Side-chain replacements in a minibinder against a Paraglomus protein

The target was 9364_t:CDS:1 from Paraglomus, possibly a single domain of it: MSVGSVCPLIDDLLFIKGTPTVLGEVPQAGEKRIYVVEFWASWCWPCRESIPHLSELGEKYKNRGVTVVGVTREKDYDKVKQFVAEMGDKMSYNVAIDVNLAAREALYVPSNAPGIPKAFVLVNNVVFWHGHPVDDDIEAEIIKAIETN

The starting design was a minibinder of 77 residues: MKVKSEKEAEKIMKKLYKEGKFNKEVFEEVAEEIEKLIEKGEKEIAKVLLKYASMLVYNLGDEEKEKKLEELYKKLQ

Computed backbone of the complex, before any changes:
Amino acid sequence: MSVGSVCPLIDDLLFIKGTPTVLGEVPQAGEKRIYVVEFWASWCWPCRESIPHLSELGEKYKNRGVTVVGVTREKDYDKVKQFVAEMGDKMSYNVAIDVNLAAREALYVPSNAPGIPKAFVLVNNVVFWHGHPVDDDIEAEIIKAIETN
Amino acid sequence: MKVKSEKEAEKIMKKLYKEGKFNKEVFEEVAEEIEKLIEKGEKEIAKVLLKYASMLVYNLGDEEKEKKLEELYKKLQ
């Protein structure tokens, strides 16, 4: 998956925190929405570092058209819900379970990521950037996405 | 695999991450080394290995290996 790839419609995420969000919608004329999508898991030790970082960025840029969505494919929903509850304000963005693996197949697999955490910046339904949410400078990419016309 | 420092652990695991060479056989080698390091009291080196293994195990799609890492995590608490 390269920058500039179109994210297909993903409307079947099961949200367990925050506002249900649809990804991959075809934009209306003049519409600009920025999505930060992170692939994570409750058993992923480094995700405990990326989660509060993305929460901070979500708060910082929420009034600039930026929506953060964390996506896990874990099947033990009660365990996932408990993890999210324990994180509390450290995980302050929208959190969903990828129950049908649509986000995984549309974004994660084509990116050839070697593992998680893995993040994407979408401008509307187009992949603007993908990389590691901590080791790479995702904030710089969010700013670029905001500033690009 | 025998890992003697946090820096060596990070170097090895970052290379596996970047090259995408973390397969089922490599998982078993890393998990065994974590166990040995825990028994030696080298918890900080074991934590580095576990950090990266939990990142990389995702692509294996193997719930038993994910549970194994959670067990090792508990031993490091």
């Amino acid at each position: 998956m390269s920058v500039g790839s179109v994210c297909p419609l993903i409307d079947d995420l099961l949200f367990i925190k925050g506002t249900p969000t649809v990804l991959g919608e075809v934009p209306q004329a003049g519409e600009k929405r920025i999505y930060v999508v992170e692939f994570w898991a409750s058993w992923c030790w480094p995700c405990r570092e990326s989660i509060p970082h993305l929460s901070e960025l979500g708060e910082k840029y929420k009034n600039r058209g930026v929506t953060v969505v964390g996506v896990t494919r874990e099947k033990d929903y009660d365990k996932v819900k408990q993890f999210v509850a324990e994180m509390g304000d450290k995980m302050s963005y929208n959190v969903a379970i990828d129950v049908n693996l649509a986000a995984r197949e549309a974004l994660y697999v084509p990116s050839n990521a070697p593992g998680i955490p893995k993040a994407f910046v979408l401008v509307n339904n187009v992949v603007f950037w993908h990389g590691h949410p901590v080791d790479d400078d995702i904030e710089a990419e969010i700013i670029k996405a905001i500033e690009t016309n | 695999m025998k890992v003697k420092s946090e820096k060596e652990a990070e170097k090895i695991m970052k290379k596996l991450y970047k090259e995408g060479k973390f397969n089922k056989e490599v998982f078993e080698e890393v998990a065994e080394e974590i166990e040995k390091l825990i028994e030696k009291g080298e918890k900080e080196i074991a934590k580095v290995l576990l950090k990266y293994a939990s990142m990389l195990v995702y692509n294996l799609g193997d719930e038993e290996k994910e549970k194994k890492l959670e067990e090792l995590y508990k031993k490091l608490q």

The site on the target included two tryptophans, Trp43 in a loop and Trp45 in a helix, with Cys44 and Pro46 next to them. It also took in the basic residues Arg73, Lys75 and Lys79, along with Tyr108 and the loop from Ala113 to Ile116. The binder met this surface mainly with its third and fourth helices. Nothing here was measured: the structures were computed, and every verdict on binding came from a prediction of interface quality. Each mutant was made from, and compared with, the best design up to that point, which I call the baseline.

Adding L50V and Y58F to the binder was predicted to weaken binding. Val50 still lay against the target's Trp45, and Phe58 kept the tyrosine's contacts with the target's Trp43, Arg73, Tyr108 and Ile116. The visible loss was nearby, where the binder's Ser54 gave up its hydrogen bond to the Trp45 backbone. Valine's branching is awkward in a helix and may have disturbed that bond, though either replacement could have been responsible.

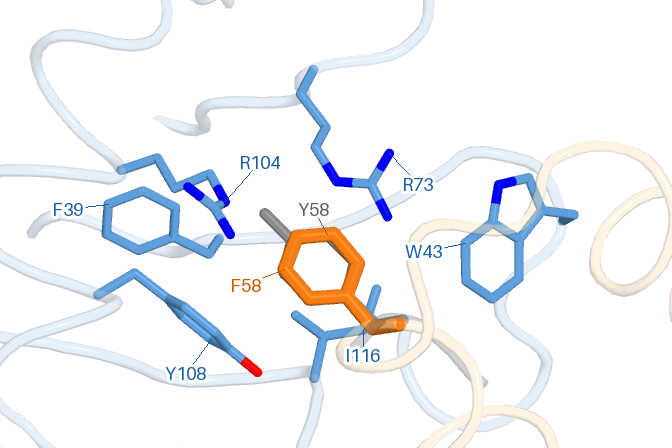
Y58F among the target's Trp43, Arg73, Tyr108 and Ile116, with the old side chain gray, the new one orange and target residues blue. Throughout, dashed lines are the polar contacts of just the one model drawn; a bond that most other predictions lack is treated as absent in the text.

The N23T and L50A replacements boosted predicted affinity, and this mutant became the baseline. Binder position 23, in a loop, had no lasting contact with the target as either residue. Ala50 still touched the target's Trp45, as the leucine had. I suspect that a small, helix-favoring residue let the third helix settle closer to the indole ring, but the two replacements were not tested separately.

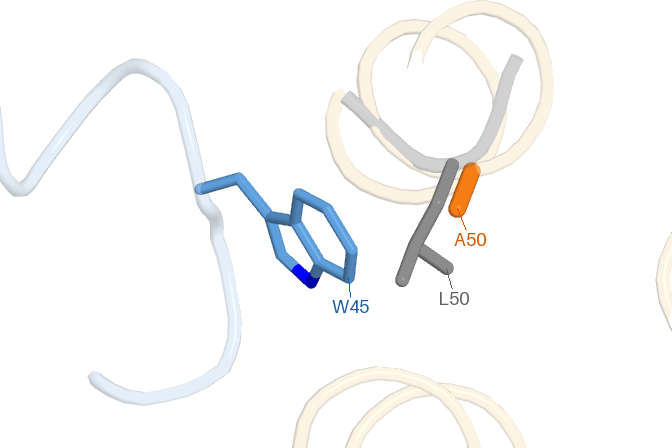
L50A beside the target's Trp45.

Bearing Y58F and E66D, the binder was modelled to bind much less strongly. Phe58 again kept the tyrosine's partners, and Asp66 retained both the contact with the target's Trp43 and the salt bridge to its Arg73. The binder's Leu56 came away from the target's Pro114, while a few contacts formed elsewhere. These small shifts did not explain so large a drop.

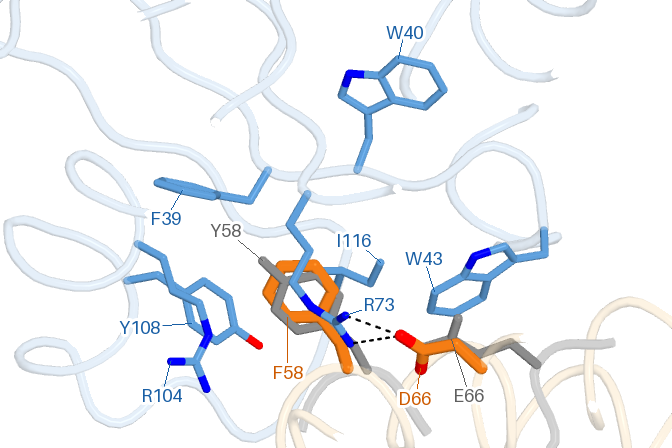
Y58F and E66D with the target's Trp43, Arg73, Tyr108 and Ile116.

With L69I and E70D swapped in, the design came out a stronger binder in the prediction, and both were carried into the baseline. Leu69 had made no consistent contact, whereas Ile69 rested against the target's Trp43. Asp70 did what the glutamate had done, touching that tryptophan and pairing with the target's Lys79. Extra hydrophobic cover for the ring seemed the likeliest source of the gain.

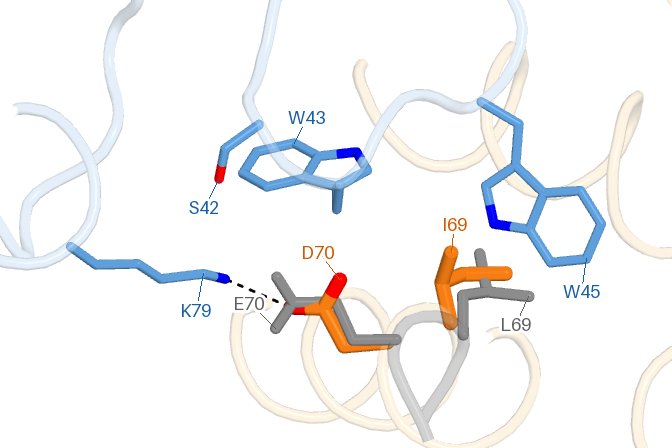
L69I and E70D near the target's Trp43, Trp45 and Lys79.

Adding V57R and Y73F made computed binding much weaker. Arg57 still reached the target's Trp43, but the binder's Glu66 and Ile69 no longer did, perhaps displaced by a long, charged side chain where a compact valine had been. Phe73 stayed on the target's Trp45 while losing the tyrosine's contact with its Arg48. The binder's Ser54 also stopped packing against Trp45, so both tryptophans were less well enclosed.

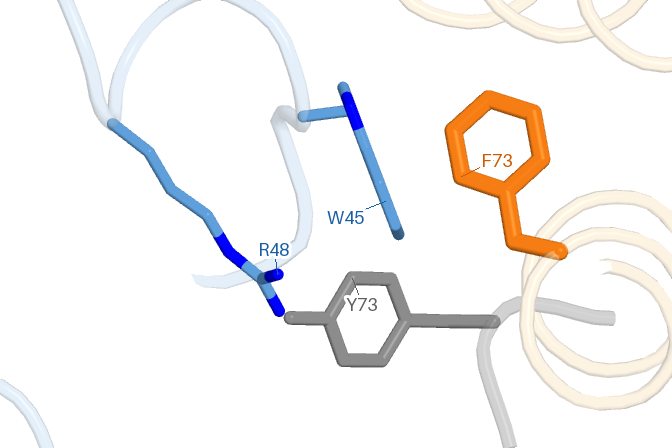
Y73F with the target's Trp45 and Arg48.

The Y17F and Y58E pair left predicted affinity about where it was, and the baseline stood. Phe17 lay on the target's Pro114 just as the tyrosine had. Glu58 lost the ring's contact with the target's Trp43 but formed salt bridges with its Arg73 and Arg104, while still touching its Tyr108 and Ile116. Those ion pairs plausibly made up for the missing ring, and for a salt bridge lost between the binder's Glu63 and the target's Lys75.

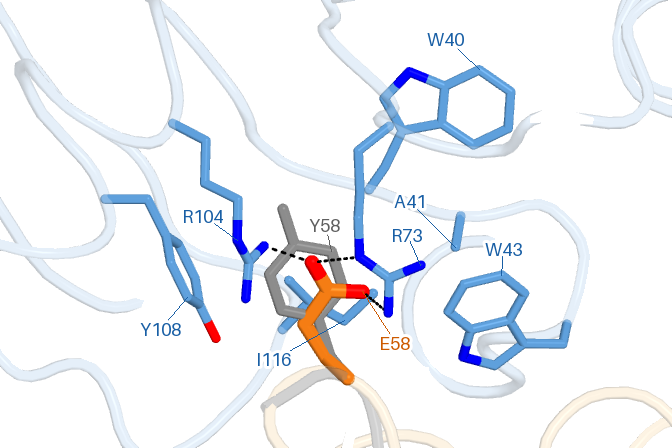
Y58E among the target's Trp43, Arg73, Arg104, Tyr108 and Ile116.

Carrying Y17E and D70E, the binder was expected to bind with essentially unchanged strength, and neither was kept. Glu17 still touched the target's Pro114, and Glu70 preserved the salt bridge to its Lys79. The binder's Ala50 and Ser54 let go of the target's Trp45, but its Gln77 reached that ring and its Glu66 hydrogen-bonded to the target's Trp43, which may have compensated. Acid length at position 70 seemed to matter little, pointing to Ile69 for the earlier gain.

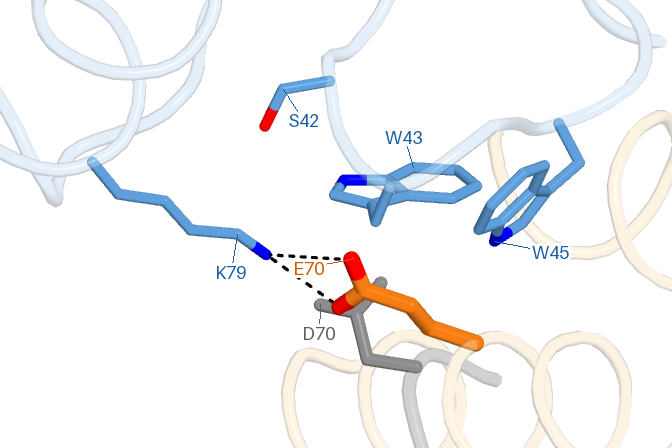
D70E near the target's Trp43, Trp45 and Lys79.

Swapping in M55K and L76V gave a far weaker predicted binder. Met55 had lain across the target's Pro46 and Ile116; Lys55 kept the proline contact and the main-chain hydrogen bond to Ile116, but no longer packed against the isoleucine. A charged tip is a poor match for such a nonpolar patch. The shorter Val76 fell away from the target's Trp45, as did the binder's Ala50, and new contacts from the fourth helix evidently did not offset the losses.

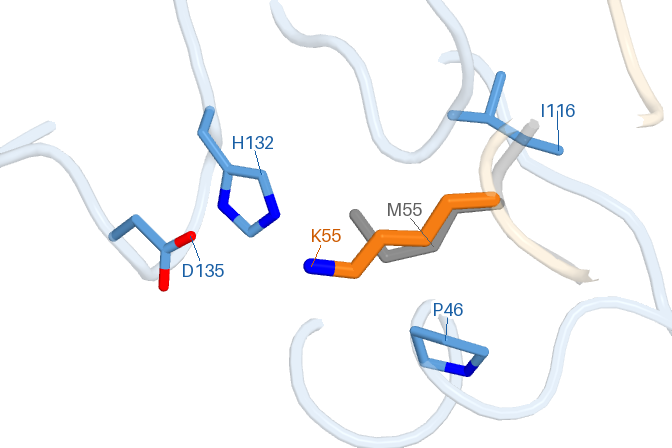
M55K with the target's Pro46, Ile116 and His132.

Adding A50L and I69L, which restored both starting leucines, was predicted to make binding much weaker. Leu50 still touched the target's Trp45, but the binder's Ser54 no longer packed against it, and Leu69 failed to engage the target's Trp43. Since the binder's Thr23 and Asp70 were still present, this argued that position 50, position 69 or both underlay the earlier improvements.

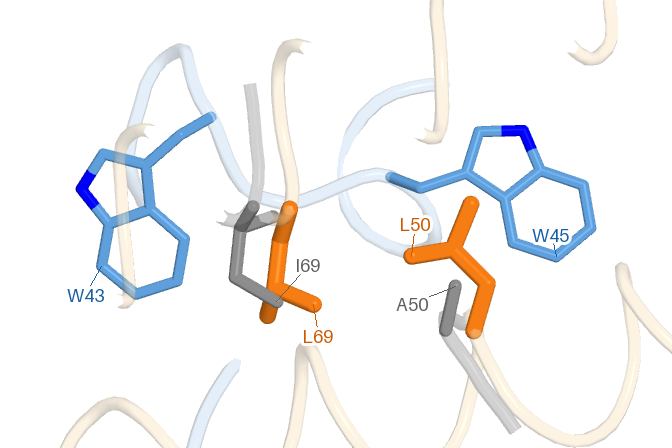
A50L and I69L beside the target's Trp43 and Trp45.

The E66N and L72V replacements compromised modelled affinity. Asn66 stayed against the target's Trp43 but, being neutral, could not keep the salt bridge to its Arg73. Val72 made firmer contact with the target's Trp45 than the leucine had. The binder also lost its Ile69 contact with Trp43 and its Glu63 salt bridge to the target's Lys75, so a looser hold on the basic patch was a reasonable explanation.

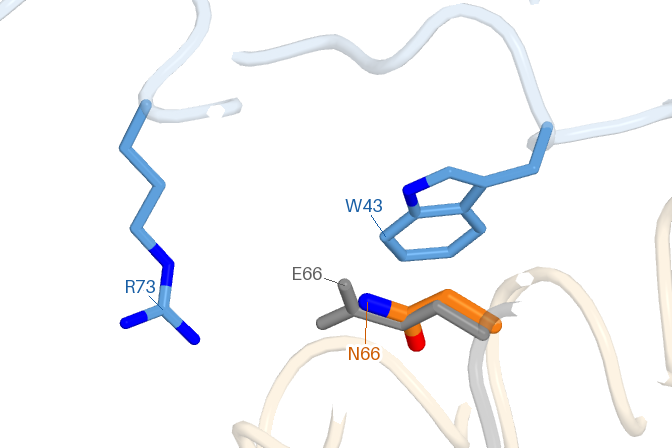
E66N with the target's Trp43 and Arg73.

Bearing D70E and Y73V, the binder was computed to bind about as well as the baseline, which stayed in place. Glu70 again paired with the target's Lys79. Val73 maintained contact with the target's Trp45 without reaching its Arg48. Apparently neither an aromatic ring at this binder position nor the arginine contact was essential, which cast suspicion on V57R in the mutant that had carried Y73F.

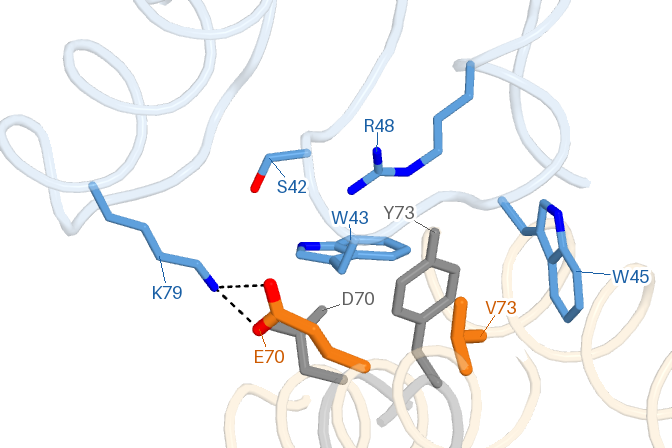
D70E and Y73V near the target's Trp43, Trp45, Arg48 and Lys79.

With Y58K and D70N swapped in, predicted binding was far weaker, and the binder could not be placed reliably on the target. There were therefore no new contacts to interpret. Lysine would have brought a positive charge near the target's Arg73 and Arg104, where glutamate had been tolerated, and asparagine would have removed the acidic partner of its Lys79. Both plausibly worked against this basic surface.

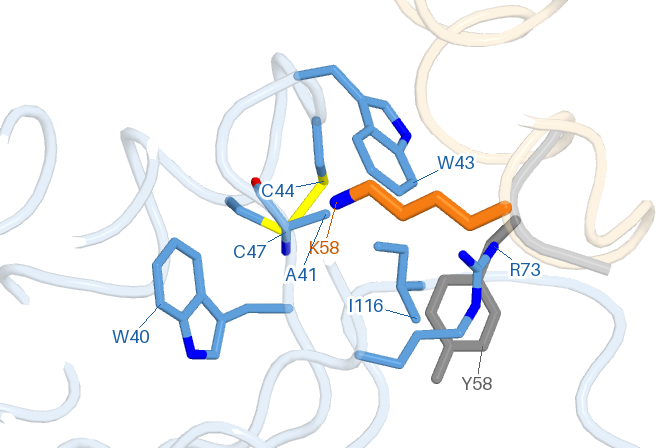
Y58K laid onto the baseline's pose, with the target's Trp43, Arg73 and Ile116.

Adding Y17K and E39K made no real difference to expected binding, and the baseline was retained. Lys17 touched the target's Pro114, as tyrosine, phenylalanine and glutamate had, suggesting that the proline needed only some side-chain carbon to lean on. Binder position 39, in the second helix, did not engage the target with either charge.

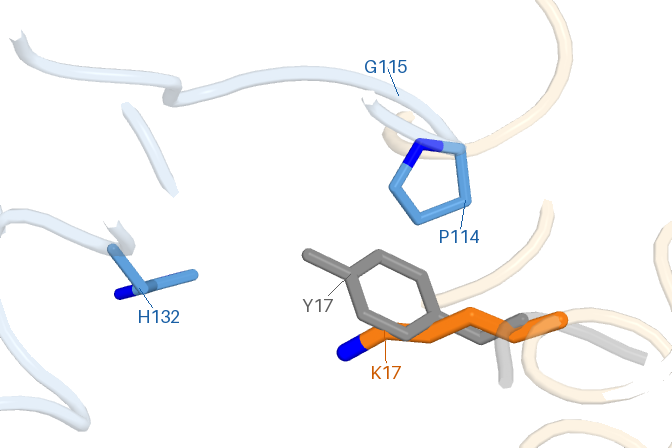
Y17K near the target's Pro114, Gly115 and His132.

The A50Y and S54Q pair severely compromised predicted affinity. Tyr50 lay on the target's Trp45 and hydrogen-bonded to its Trp43 backbone, but Gln54 lacked the serine's bond to the Trp45 backbone. The binder's Met55 lost its hold on the target's Pro46 and Ile116, including the main-chain hydrogen bond, and touched the target's Gly115 instead. The added bulk probably levered the third helix out of its seat.

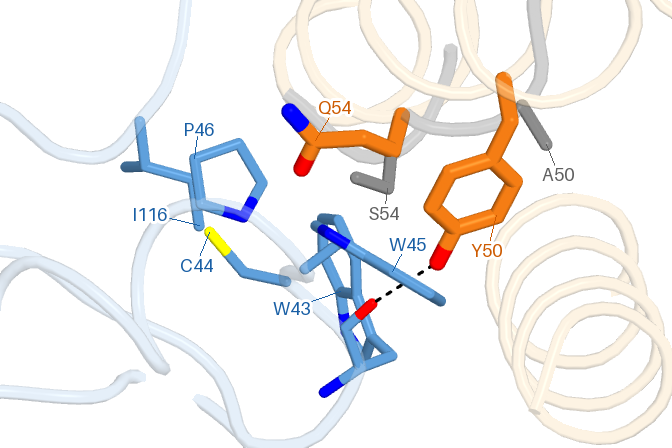
A50Y and S54Q against the target's Trp43, Cys44, Trp45 and Pro46.

Carrying A50E and N59D, the binder was modelled to bind far less strongly. Glu50 only grazed the target's Trp45, and the binder's Ser54 lost both its packing and its hydrogen bond there. Asp59 still bonded to the target's Tyr108 but not to the backbone of its Ala113 and Pro114. That made chemical sense, since an asparagine amide can donate hydrogen bonds to backbone carbonyls and a carboxylate cannot.

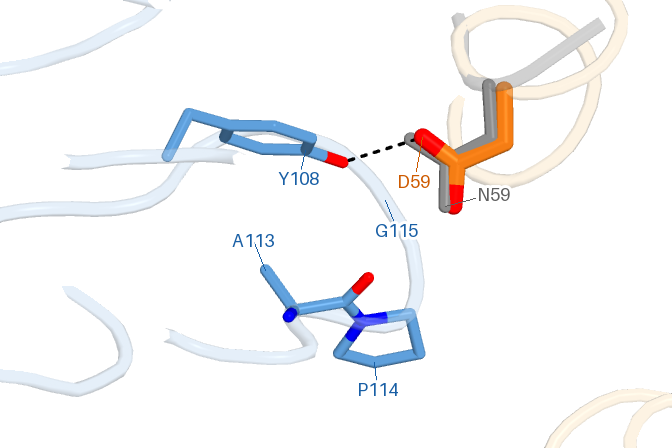
N59D with the target's Tyr108, Ala113, Pro114 and Gly115.

Swapping in S54Y and E66K produced a much weaker binder by prediction, with no dependable docked structure. Ser54 had fitted closely against the target's Cys44 and Trp45, where there was probably no room for a ring. Lys66 would have turned the salt bridge with the target's Arg73 into a repulsion. Either might have been enough.

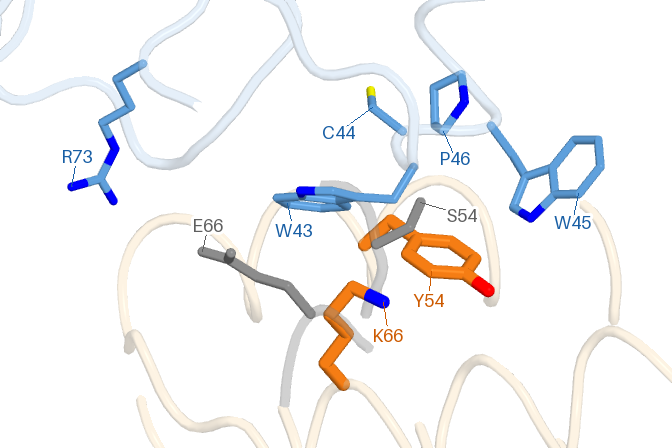
S54Y and E66K with the target's Trp43, Cys44, Trp45 and Arg73.

Adding S54M and L56Y was predicted to weaken binding greatly. Met54 spread over the target's Trp43 through Pro46, but could not make the serine's hydrogen bond, while Tyr56 kept the leucine's contact with the target's Pro114. The binder's Ala50, Lys51 and Ile69 all lost their contacts with the target. As with glutamine, a longer side chain at position 54 seemed to gain contacts at its neighbors' expense.

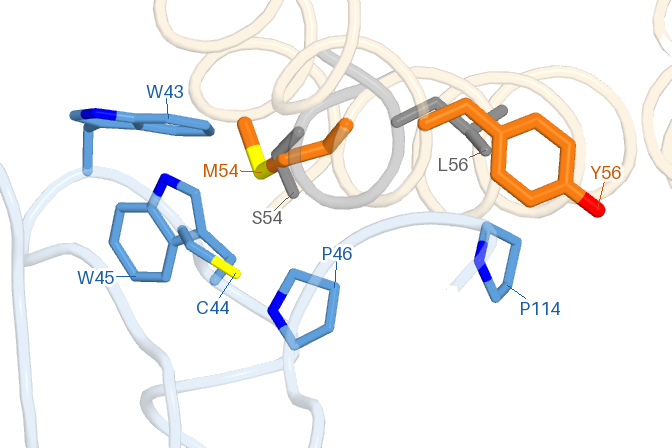
S54M and L56Y near the target's Trp43, Trp45, Pro46 and Pro114.

The L56I and Y73W replacements sharply reduced computed affinity. Ile56 did not maintain the leucine's contact with the target's Pro114. Trp73 stayed on the target's Trp45 and traded its Arg48 for its Pro46. The whole binder shifted, pulling its Ala50 and Ser54 off Trp45 and breaking the serine's hydrogen bond, perhaps because the larger ring acted as a wedge.

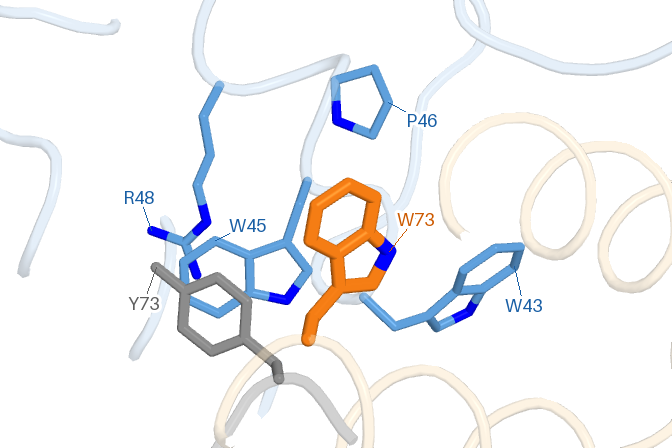
Y73W with the target's Trp43, Trp45, Pro46 and Arg48.

The best design overall carried N23T, L50A, L69I and E70D. It had a confidently modelled interface and was predicted to bind far better than the starting design: MKVKSEKEAEKIMKKLYKEGKFTKEVFEEVAEEIEKLIEKGEKEIAKVLAKYASMLVYNLGDEEKEKKIDELYKKLQ

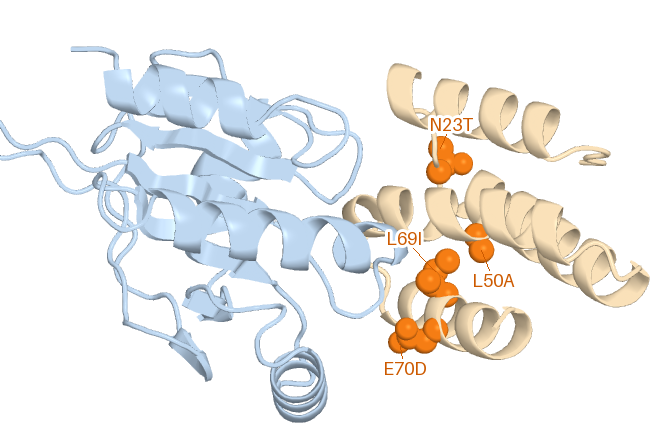
The final complex, with the target pale blue, the binder pale orange and side chains that differ from the start as orange spheres.

Because replacements came in pairs, the preferences at single positions remained inferences. Above all, the predictions favored a close fit around the target's two tryptophans. At Trp45 that meant small binder residues, Ala50 and a Ser54 able to hydrogen-bond to the backbone, with Leu76 and a tyrosine or valine at position 73 alongside. At Trp43 it meant the compact, branched Val57 and Ile69. Along the target's loop from Ala113 to Ile116, they favored the binder's nonpolar Met55 and Leu56 and the donor amide of Asn59.

The target's basic patch was best met by the binder's Glu66 opposite Arg73, Glu63 opposite Lys75 and either acid at position 70 opposite Lys79. Binder position 58 did well as tyrosine or glutamate, though both mutants with phenylalanine there fared worse, and position 17 accepted everything tried. The things to avoid, by these predictions, were bulk at binder positions 50 and 54, tryptophan at 73, positive charge at 55, 57, 58 or 66, and loss of the acids or hydrogen-bond donors facing the target.